# Minibinder design against peptidyl-tRNA hydrolase

The target was peptidyl-tRNA hydrolase from Tetranychidae.

Target sequence: MGIDKAKALRALYFTGNNSAEAAISWIFENSESDTSSIDFGEREPEGGAIANEEDCDDYKMVFVVNCSLNMGVGKACAQVAHAALGLQLFLLENSKTYAKQFSKWTQEGETKVVLKAENADHLCVLAAKATSLKLPNYLVKDAGRTQIPAGSTTVLSIFGKIDVVDQVTRQLKLL

Starting binder: QSSDEEESDEERLLRFLLIRHLISLFQALEAVARRSGDLDDDDREALEEVRQSIQRLIRRLERQ

Computed backbone of the complex, before any changes:
């Protein structure tokens, strides 16, 4: 029984980061502070030593939260978790397209970025933009919705190349 | 061949990575619930519901 490619890739997985925990911790810890926001998006790389044509760019996963809902910290974290679930299922269902991108994201140690949207309509505009750019995305509607279906959209998750995701999100402020 | 040989190495890797990320997500949500001593009932209920959804998905992915 030789070592197959899946076992070699699992070894790389264990040396990558556990980004899902980082995203939730970021939301919880940065609801009170902004000290780590600079590390996640403000610094430009000094010049990529890997600036090739293929997937040599880094990838990111971002979460955009509807700030008009005034969610408590626990509910906001739960809604981000739902957005992560939906996005990850989408990536799995389309794995022939996205497995390499997702693997590069986990291998490169990218963090999740959490941003603000003004309201539900703003989230819908951002989701439509992400879709037009072929970015995997997932828009969460709260199961206990506010009796107004359009007003129940809570979080949008987006995954893709940093420069393409930035076309959707660059005007947004960190949460 | 068996029907179990349909998944590529890259698809298998993605499933393993997703399971690992789901486990980390579950642990992070547990930490939020533990560290936020004054969560209201709505927050606690939302966290519990999503943690259960994560567990169901992990179990499903592990059976594939």

All structures here, and all verdicts on whether a swap strengthened, weakened or maintained binding, were computed rather than measured.

## 1. L18M and D40S

With L18M and D40S, the modelled interface improved over the starting design. In binder helix 1, L18 had rested against target Q88, L92 and F102. The more flexible methionine kept Q88 and F102 but let go of L92. Binder loop position 40 had no stable contact before or after, and binder F16 and R20 lost packing, so the contacts did not explain the gain. This mutant became the current lead.

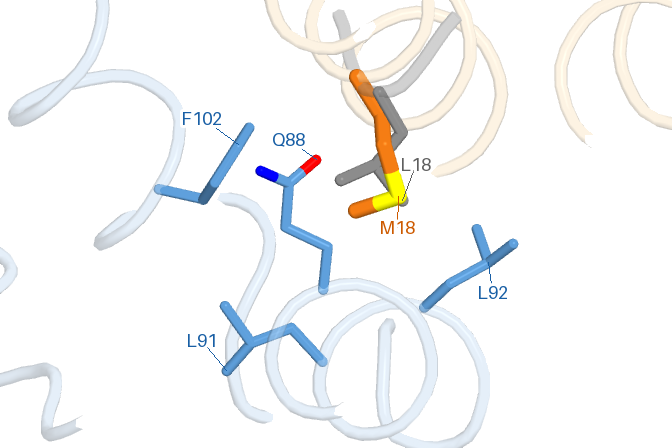
L18M beside target Q88, L91, L92 and F102, with the old side chain in gray, the new one in orange and target residues in blue. Throughout, dashed lines are the polar contacts of just the one model drawn; the text counts only contacts that most of the models share.

## 2. E11D, D43E and A46L

Combining E11D, D43E and A46L made the modelled interface deteriorate sharply. Binder position 11 only grazed the target in either form. In helix 2, binder D43 had hydrogen-bonded to the backbone of target K75. The longer glutamate also bonded to target G74 and Q147, but left G72. Binder L46 reached target A78 as well as K75. Despite these additions, the mutant was dropped; leucine may have been too bulky for the site.

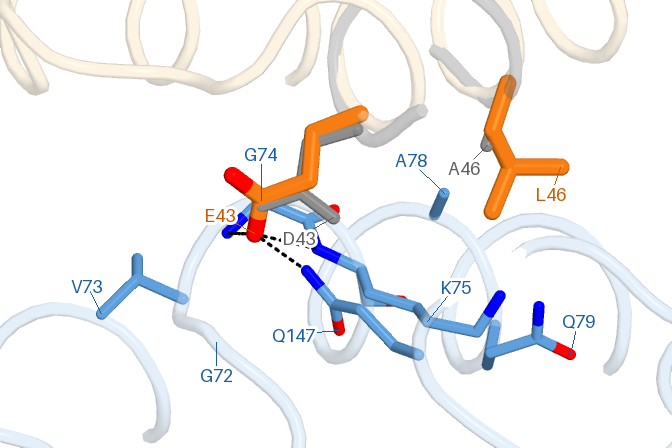
D43E and A46L near target G74, K75, A78 and Q147, with the old binder laid onto the new pose.

## 3. L29F and A46F

The swaps L29F and A46F caused a large deterioration and were discarded. In helix 1, binder L29 had touched target C77 and A81, and phenylalanine added I24, I27, F28 and V80. Binder position 46 traded target K75 for A78 and H82. The binder shifted, and its L14, L25 and V32 lost packing, which suggested that fitting the rings came at the expense of existing contacts.

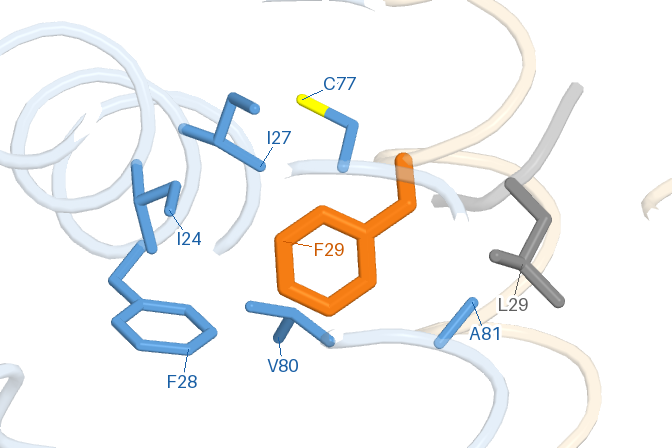
L29F among target I24, I27, F28, C77, V80 and A81, with the old binder overlaid on the new pose.

## 4. R20Q and L47W

For the mutant carrying R20Q and L47W, the modelled interface deteriorated heavily. Binder R20 had formed a salt bridge with target E110, whereas neutral glutamine found no lasting partner. Binder L47 had lain against target G74. Tryptophan hydrogen-bonded to that backbone and met target C77 and A78 as the binder moved. Either the lost charge or the added bulk could have been responsible, and the current lead stayed.

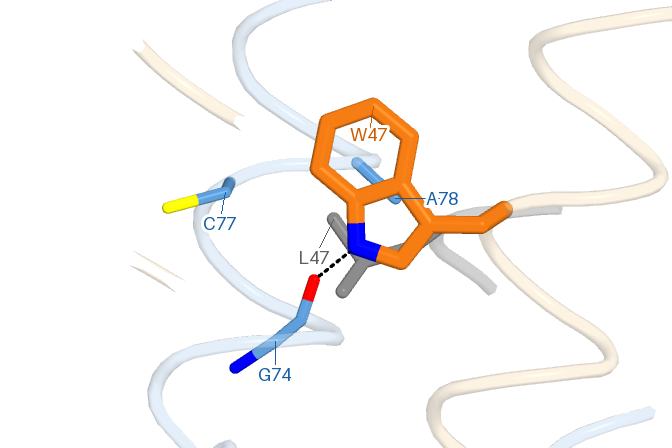
L47W by target G74, C77 and A78, with the old binder overlaid on the new pose.

## 5. M18L and I54L

Pairing the reversion M18L with I54L led to a steep deterioration, so neither was kept. Binder L18 regained target L92 alongside Q88 and F102. In helix 2, binder I54 had packed against target L85, which leucine only brushed in the shifted pose. Both swaps preserved hydrophobic character, so side-chain shape probably mattered at one or both sites.

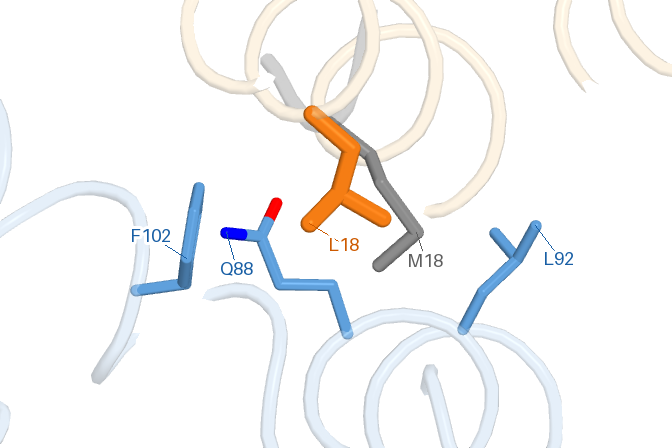
M18L against target Q88, L92 and F102, with the old binder overlaid on the new pose.

## 6. L47A and R60I

After L47A and R60I, the modelled interface deteriorated greatly, and the current lead stood. The mutant could not be placed reliably on the target, leaving its contacts unknown. Binder L47 had covered target G74, while binder R60 had no steady partner. Glycine leaves its backbone exposed, and alanine may have been too short to cover it, although that swap was not tested alone.

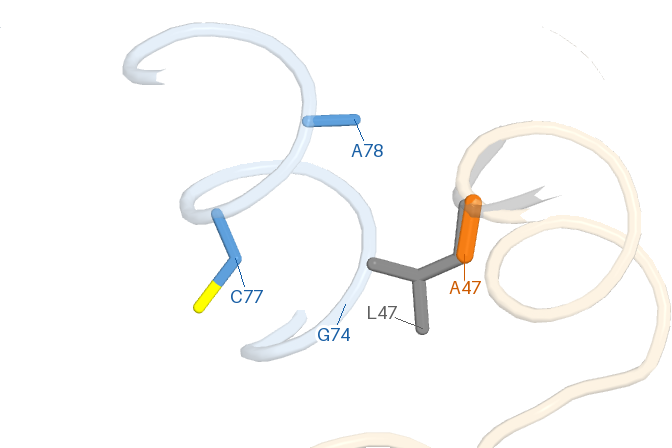
L47A near target G74, C77 and A78, with the mutant laid onto the earlier design's pose.

## 7. D43N and V50P

D43N with V50P brought a severe deterioration and was set aside. Binder N43 left target G72 but hydrogen-bonded to Q147 and the backbone of G74 and K75. Binder V50 had sat against target A78, A81 and H82, and proline lost A81. Proline lacks the backbone hydrogen that a helix relies on, so strain within helix 2 was a plausible cause.

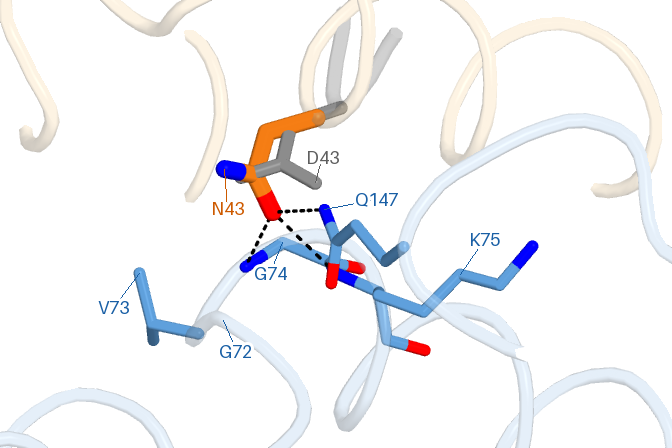
D43N beside target G72, G74, K75 and Q147, with the old binder overlaid on the new pose.

## 8. D43P and L61T

The D43P and L61T mutant left the modelled interface about the same and did not replace the current lead. Binder P43 lay against target G74 and K75 without aspartate's hydrogen bond, and binder position 61 lost its faint touch on target L92. The binder shifted, and its H21 gained target M61. The lost bond therefore seemed dispensable, and proline may have been easier to accommodate near the start of the helix.

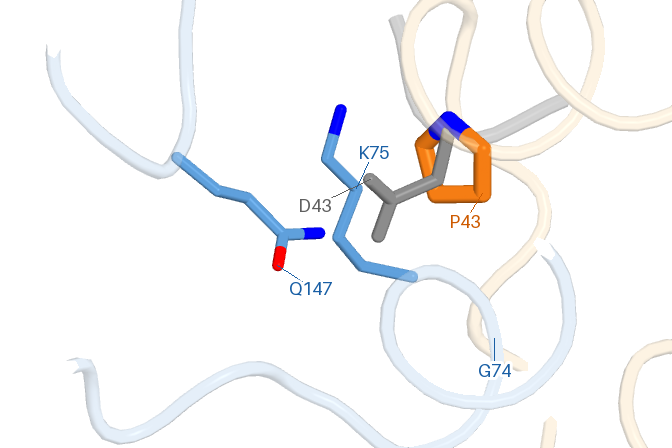
D43P with target G74, K75 and Q147, with the old binder overlaid on the new pose.

## 9. L13W and L22K

When L13W and L22K were introduced into helix 1, the modelled interface deteriorated. Both leucines had only skimmed the target. Binder W13 met target R43, E44 and P45 and hydrogen-bonded to S103, while binder K22 lay along target L85 and bonded to Q88. The pose changed, but the added contacts did not explain the decline. Neither swap was retained.

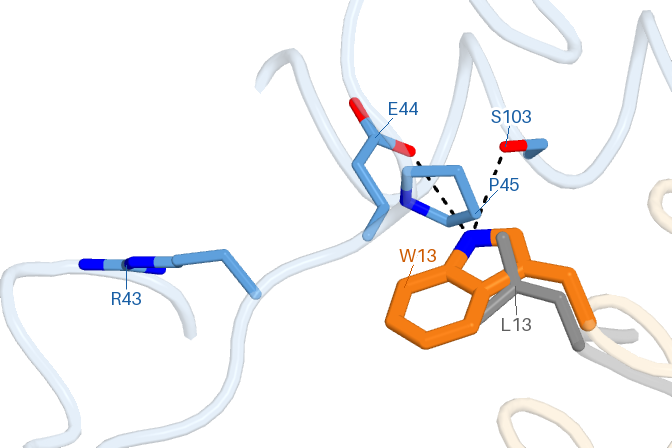
L13W near target R43, E44, P45 and S103, with the old binder overlaid on the new pose.

## 10. L17N, H21K and L39N

Together, L17N, H21K and L39N produced a major deterioration and were rejected. Binder L17 had packed against target F102 and S103, and binder H21 against target F102, W105 and T106. Binder N17 lost contact, while K21 turned to a salt bridge with target E110. Binder loop position 39 gave up only marginal contacts. The new charge pair apparently could not make up for uncovering a partly aromatic patch.

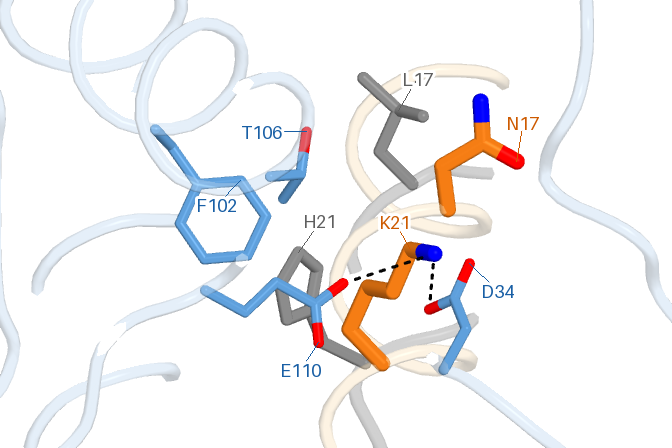
H21K and L17N with target D34, F102, T106 and E110, with the old binder overlaid on the new pose.

## 11. R35N, V50A and L57Q

R35N, V50A and L57Q improved the modelled interface, and this mutant became the current lead. Binder A50 kept target A78 but no longer reached A81 or H82. Binder position 57 moved from target L89 to L85, and binder position 35 had no stable contact either way. A small, helix-favoring alanine may have sat more comfortably against the target helix, but no single swap could be credited.

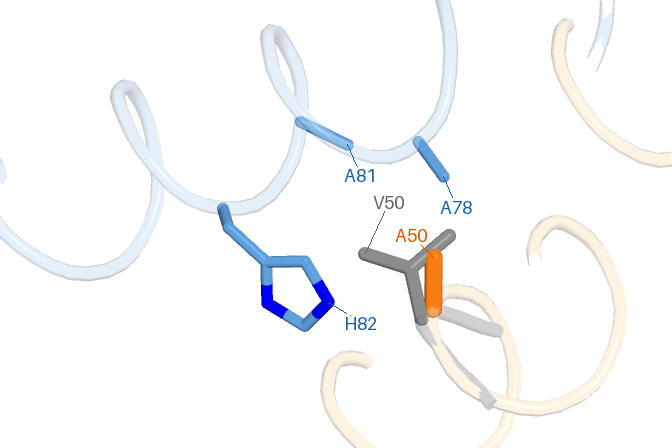
V50A facing target A78, A81 and H82, with the old binder overlaid on the new pose.

## 12. R20E, L22M and L47I

With R20E, L22M and L47I, the modelled interface held steady, and the current lead remained. Binder position 20 had no persistent partner with either charge. Binder M22 settled against target L85 and L89, where leucine had only grazed L85 and Q88. Binder I47 still covered target G74, suggesting that an aliphatic side chain of leucine's size was enough there.

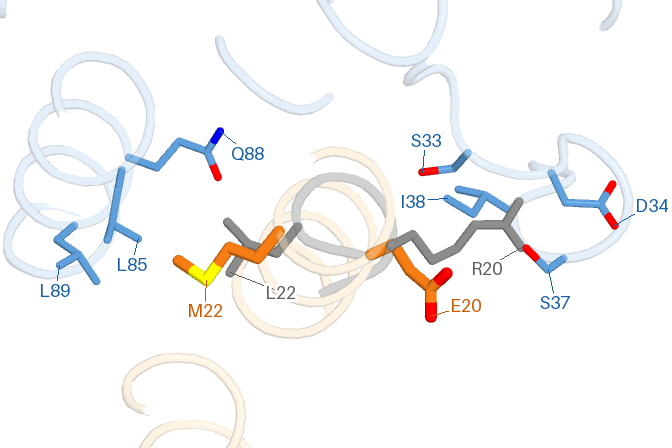
L22M and R20E with target S33, D34, L85, Q88 and L89.

## 13. M18L, D42Y and A50Q

Under M18L, D42Y and A50Q, the modelled interface deteriorated, and the mutant was dropped. Binder M18 had spanned target Q88, L91, L92 and F102, but the branched leucine lost L91 and F102. Binder Y42 left target T146 and Q147 for K75, and binder Q50 extended to target A81 and H82. The pose shifted, and hydrogen bonds to target Q147 and H82 disappeared. The result again fitted a preference for methionine at binder position 18, without isolating it.

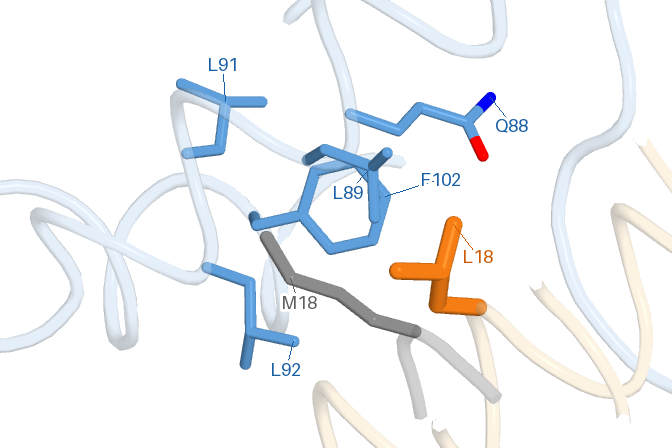
M18L among target Q88, L89, L91, L92 and F102.

## 14. H21N and L25I

H21N and L25I made little difference to the modelled interface and were not carried forward. In a shifted pose, binder N21 lost target F102, kept W105 and hydrogen-bonded to Q88. Binder I25 touched target A81 as leucine had. A compact polar residue thus seemed acceptable at binder position 21 while it stayed beside the target's tryptophan.

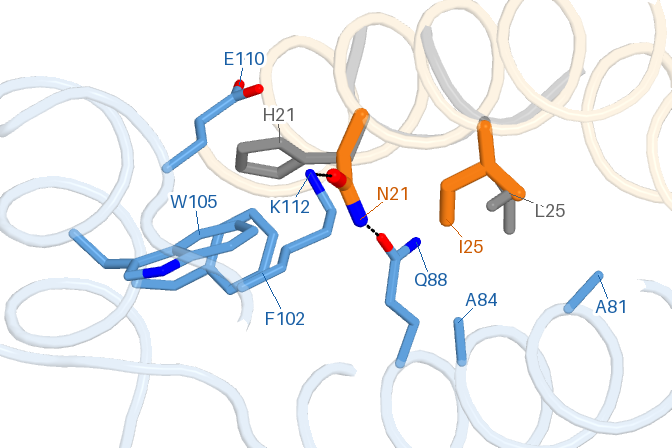
H21N and L25I near target A81, Q88, F102 and W105, with the old binder overlaid on the new pose.

## 15. S24G and E45A

Swapping in S24G and E45A left the modelled interface essentially unchanged. Binder S24 had hydrogen-bonded to the backbone of target S31, which glycine, lacking a hydroxyl, merely brushed. Binder position 45 had no steady contact in either form. Neither side chain appeared essential, and the current lead was kept.

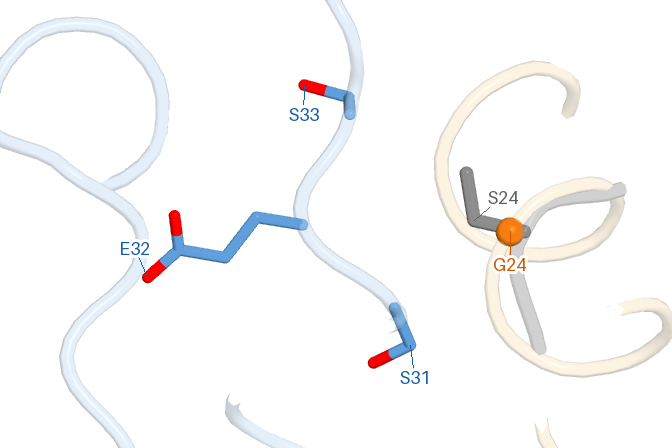
S24G beside target S31, E32 and S33.

## 16. V32F and I54V

The mutant with V32F and I54V came out level with the current lead and was not adopted. Binder V32 had touched target W26, I27 and C77, and the larger ring exchanged C77 for A23 and V73. Binder V54, branched near the backbone like isoleucine, held on to target L85. Gains and losses around the interface may have cancelled out.

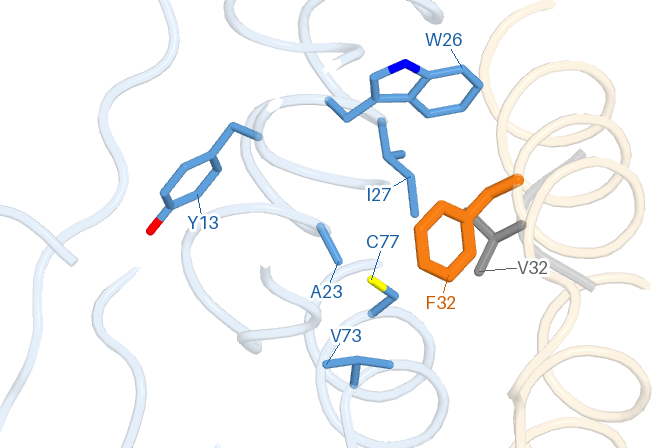
V32F among target A23, W26, I27, V73 and C77.

## 17. L14V and S53F

L14V and S53F had no clear effect on the modelled interface, so the current lead stayed. The shorter binder V14 retained target A99 and F102 but lost L92 and S95. Binder F53 packed against target H82 and L85, which serine had scarcely reached. Extra coverage by helix 2 may have offset the loss on helix 1.

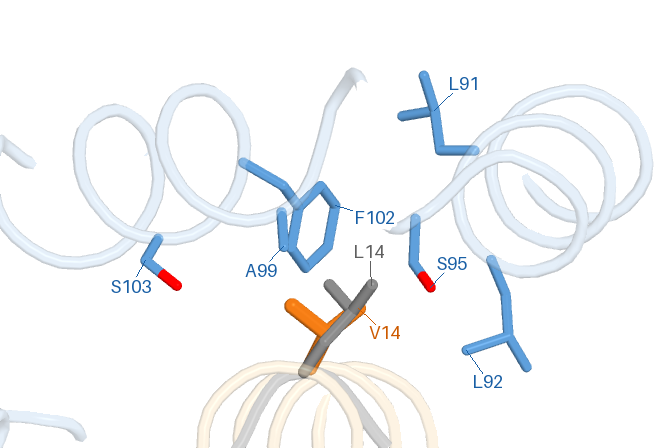
L14V with target L92, S95, A99 and F102.

## 18. L17R and A31F

Following L17R and A31F, the modelled interface was much as before, and neither swap was kept. Binder L17 had rested on target F102, S103 and T106. Arginine lost F102 but stayed on T106 and hydrogen-bonded to S103, its long chain perhaps allowing contact that asparagine had not. Binder F31 added target R10 to alanine's contact with W26.

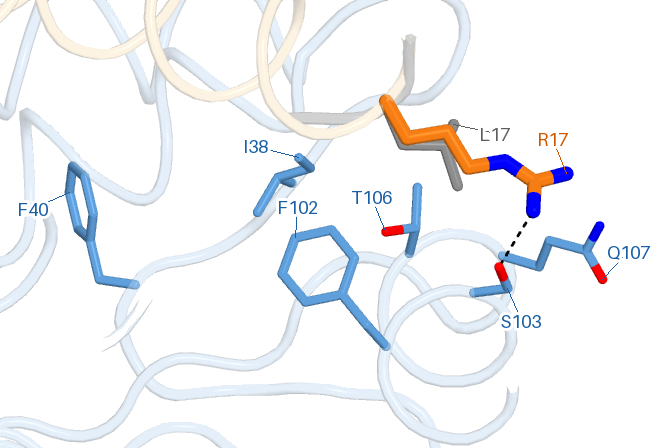
L17R near target F102, S103, T106 and Q107.

## 19. L25I and S36V

With L25I and S36V, the modelled interface improved, making this mutant the current lead. Binder I25 kept target A81 and added F28. In the binder loop, S36 had only skimmed target F14, whereas V36 packed against target Y13. Binder H21 also gained target M61 and a hydrogen bond to Q88. Nonpolar packing against the aromatic rings plausibly helped. L25I had brought no gain alongside H21N, so its own share remained uncertain.

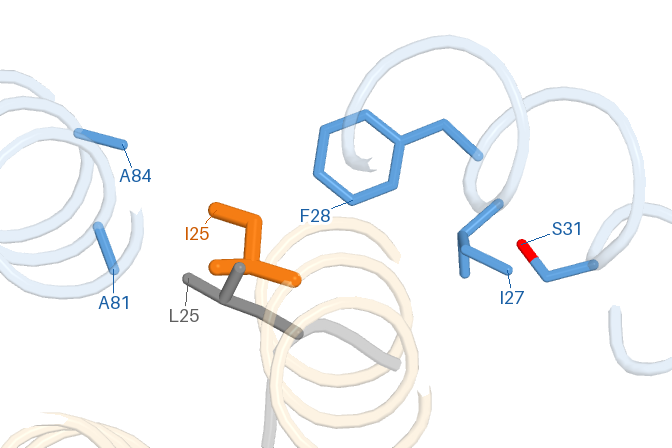
L25I among target I27, F28, S31, A81 and A84.

## The final design and what the predictions favored

The best design carried L18M, L25I, R35N, S36V, D40S, V50A and L57Q. Its modelled interface was greatly improved over the start and was predicted with confidence.

Final binder: QSSDEEESDEERLLRFLMIRHLISIFQALEAVARNVGDLSDDDREALEEARQSIQRQIRRLERQ

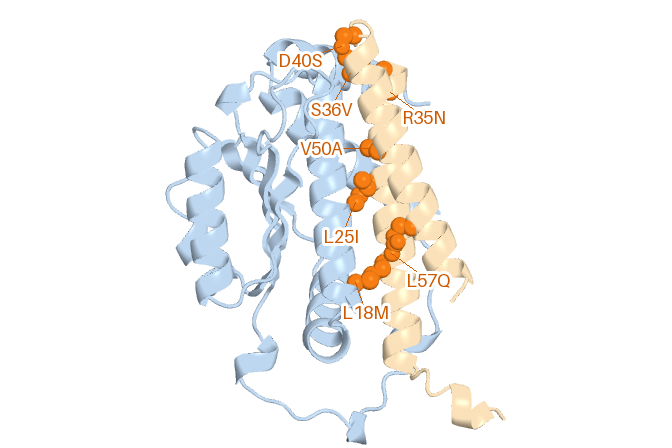
The whole final complex, with the target in pale blue, the binder in pale orange and side chains that differ from the start as orange spheres.

On binder helix 1, the predictions favored a nonpolar face, with L14, L17 and the flexible M18 gathered around target F102. Next to them, binder position 21 suited histidine or asparagine, able to lie against target W105 and hydrogen-bond to Q88. Binder I25, L29 and V32 continued the aliphatic packing over target F28, A81 and C77, and binder V36 met target Y13.

On binder helix 2, the predictions favored a close match in size: leucine or isoleucine at 47 over target G74, alanines at 46 and 50 against target K75 and A78, and isoleucine or valine at 54 by target L85. Binder D43 supplied hydrogen bonds, though these appeared replaceable.

The predictions disfavored binders with bulky residues at 46, tryptophan or alanine at 47, proline or glutamine at 50, or polar swaps that pulled both 17 and 21 off the target's aromatic patch. Because swaps always came in groups, these preferences were inferences. Added contacts alone were a poor guide, since several mutants gained them while their modelled interface deteriorated.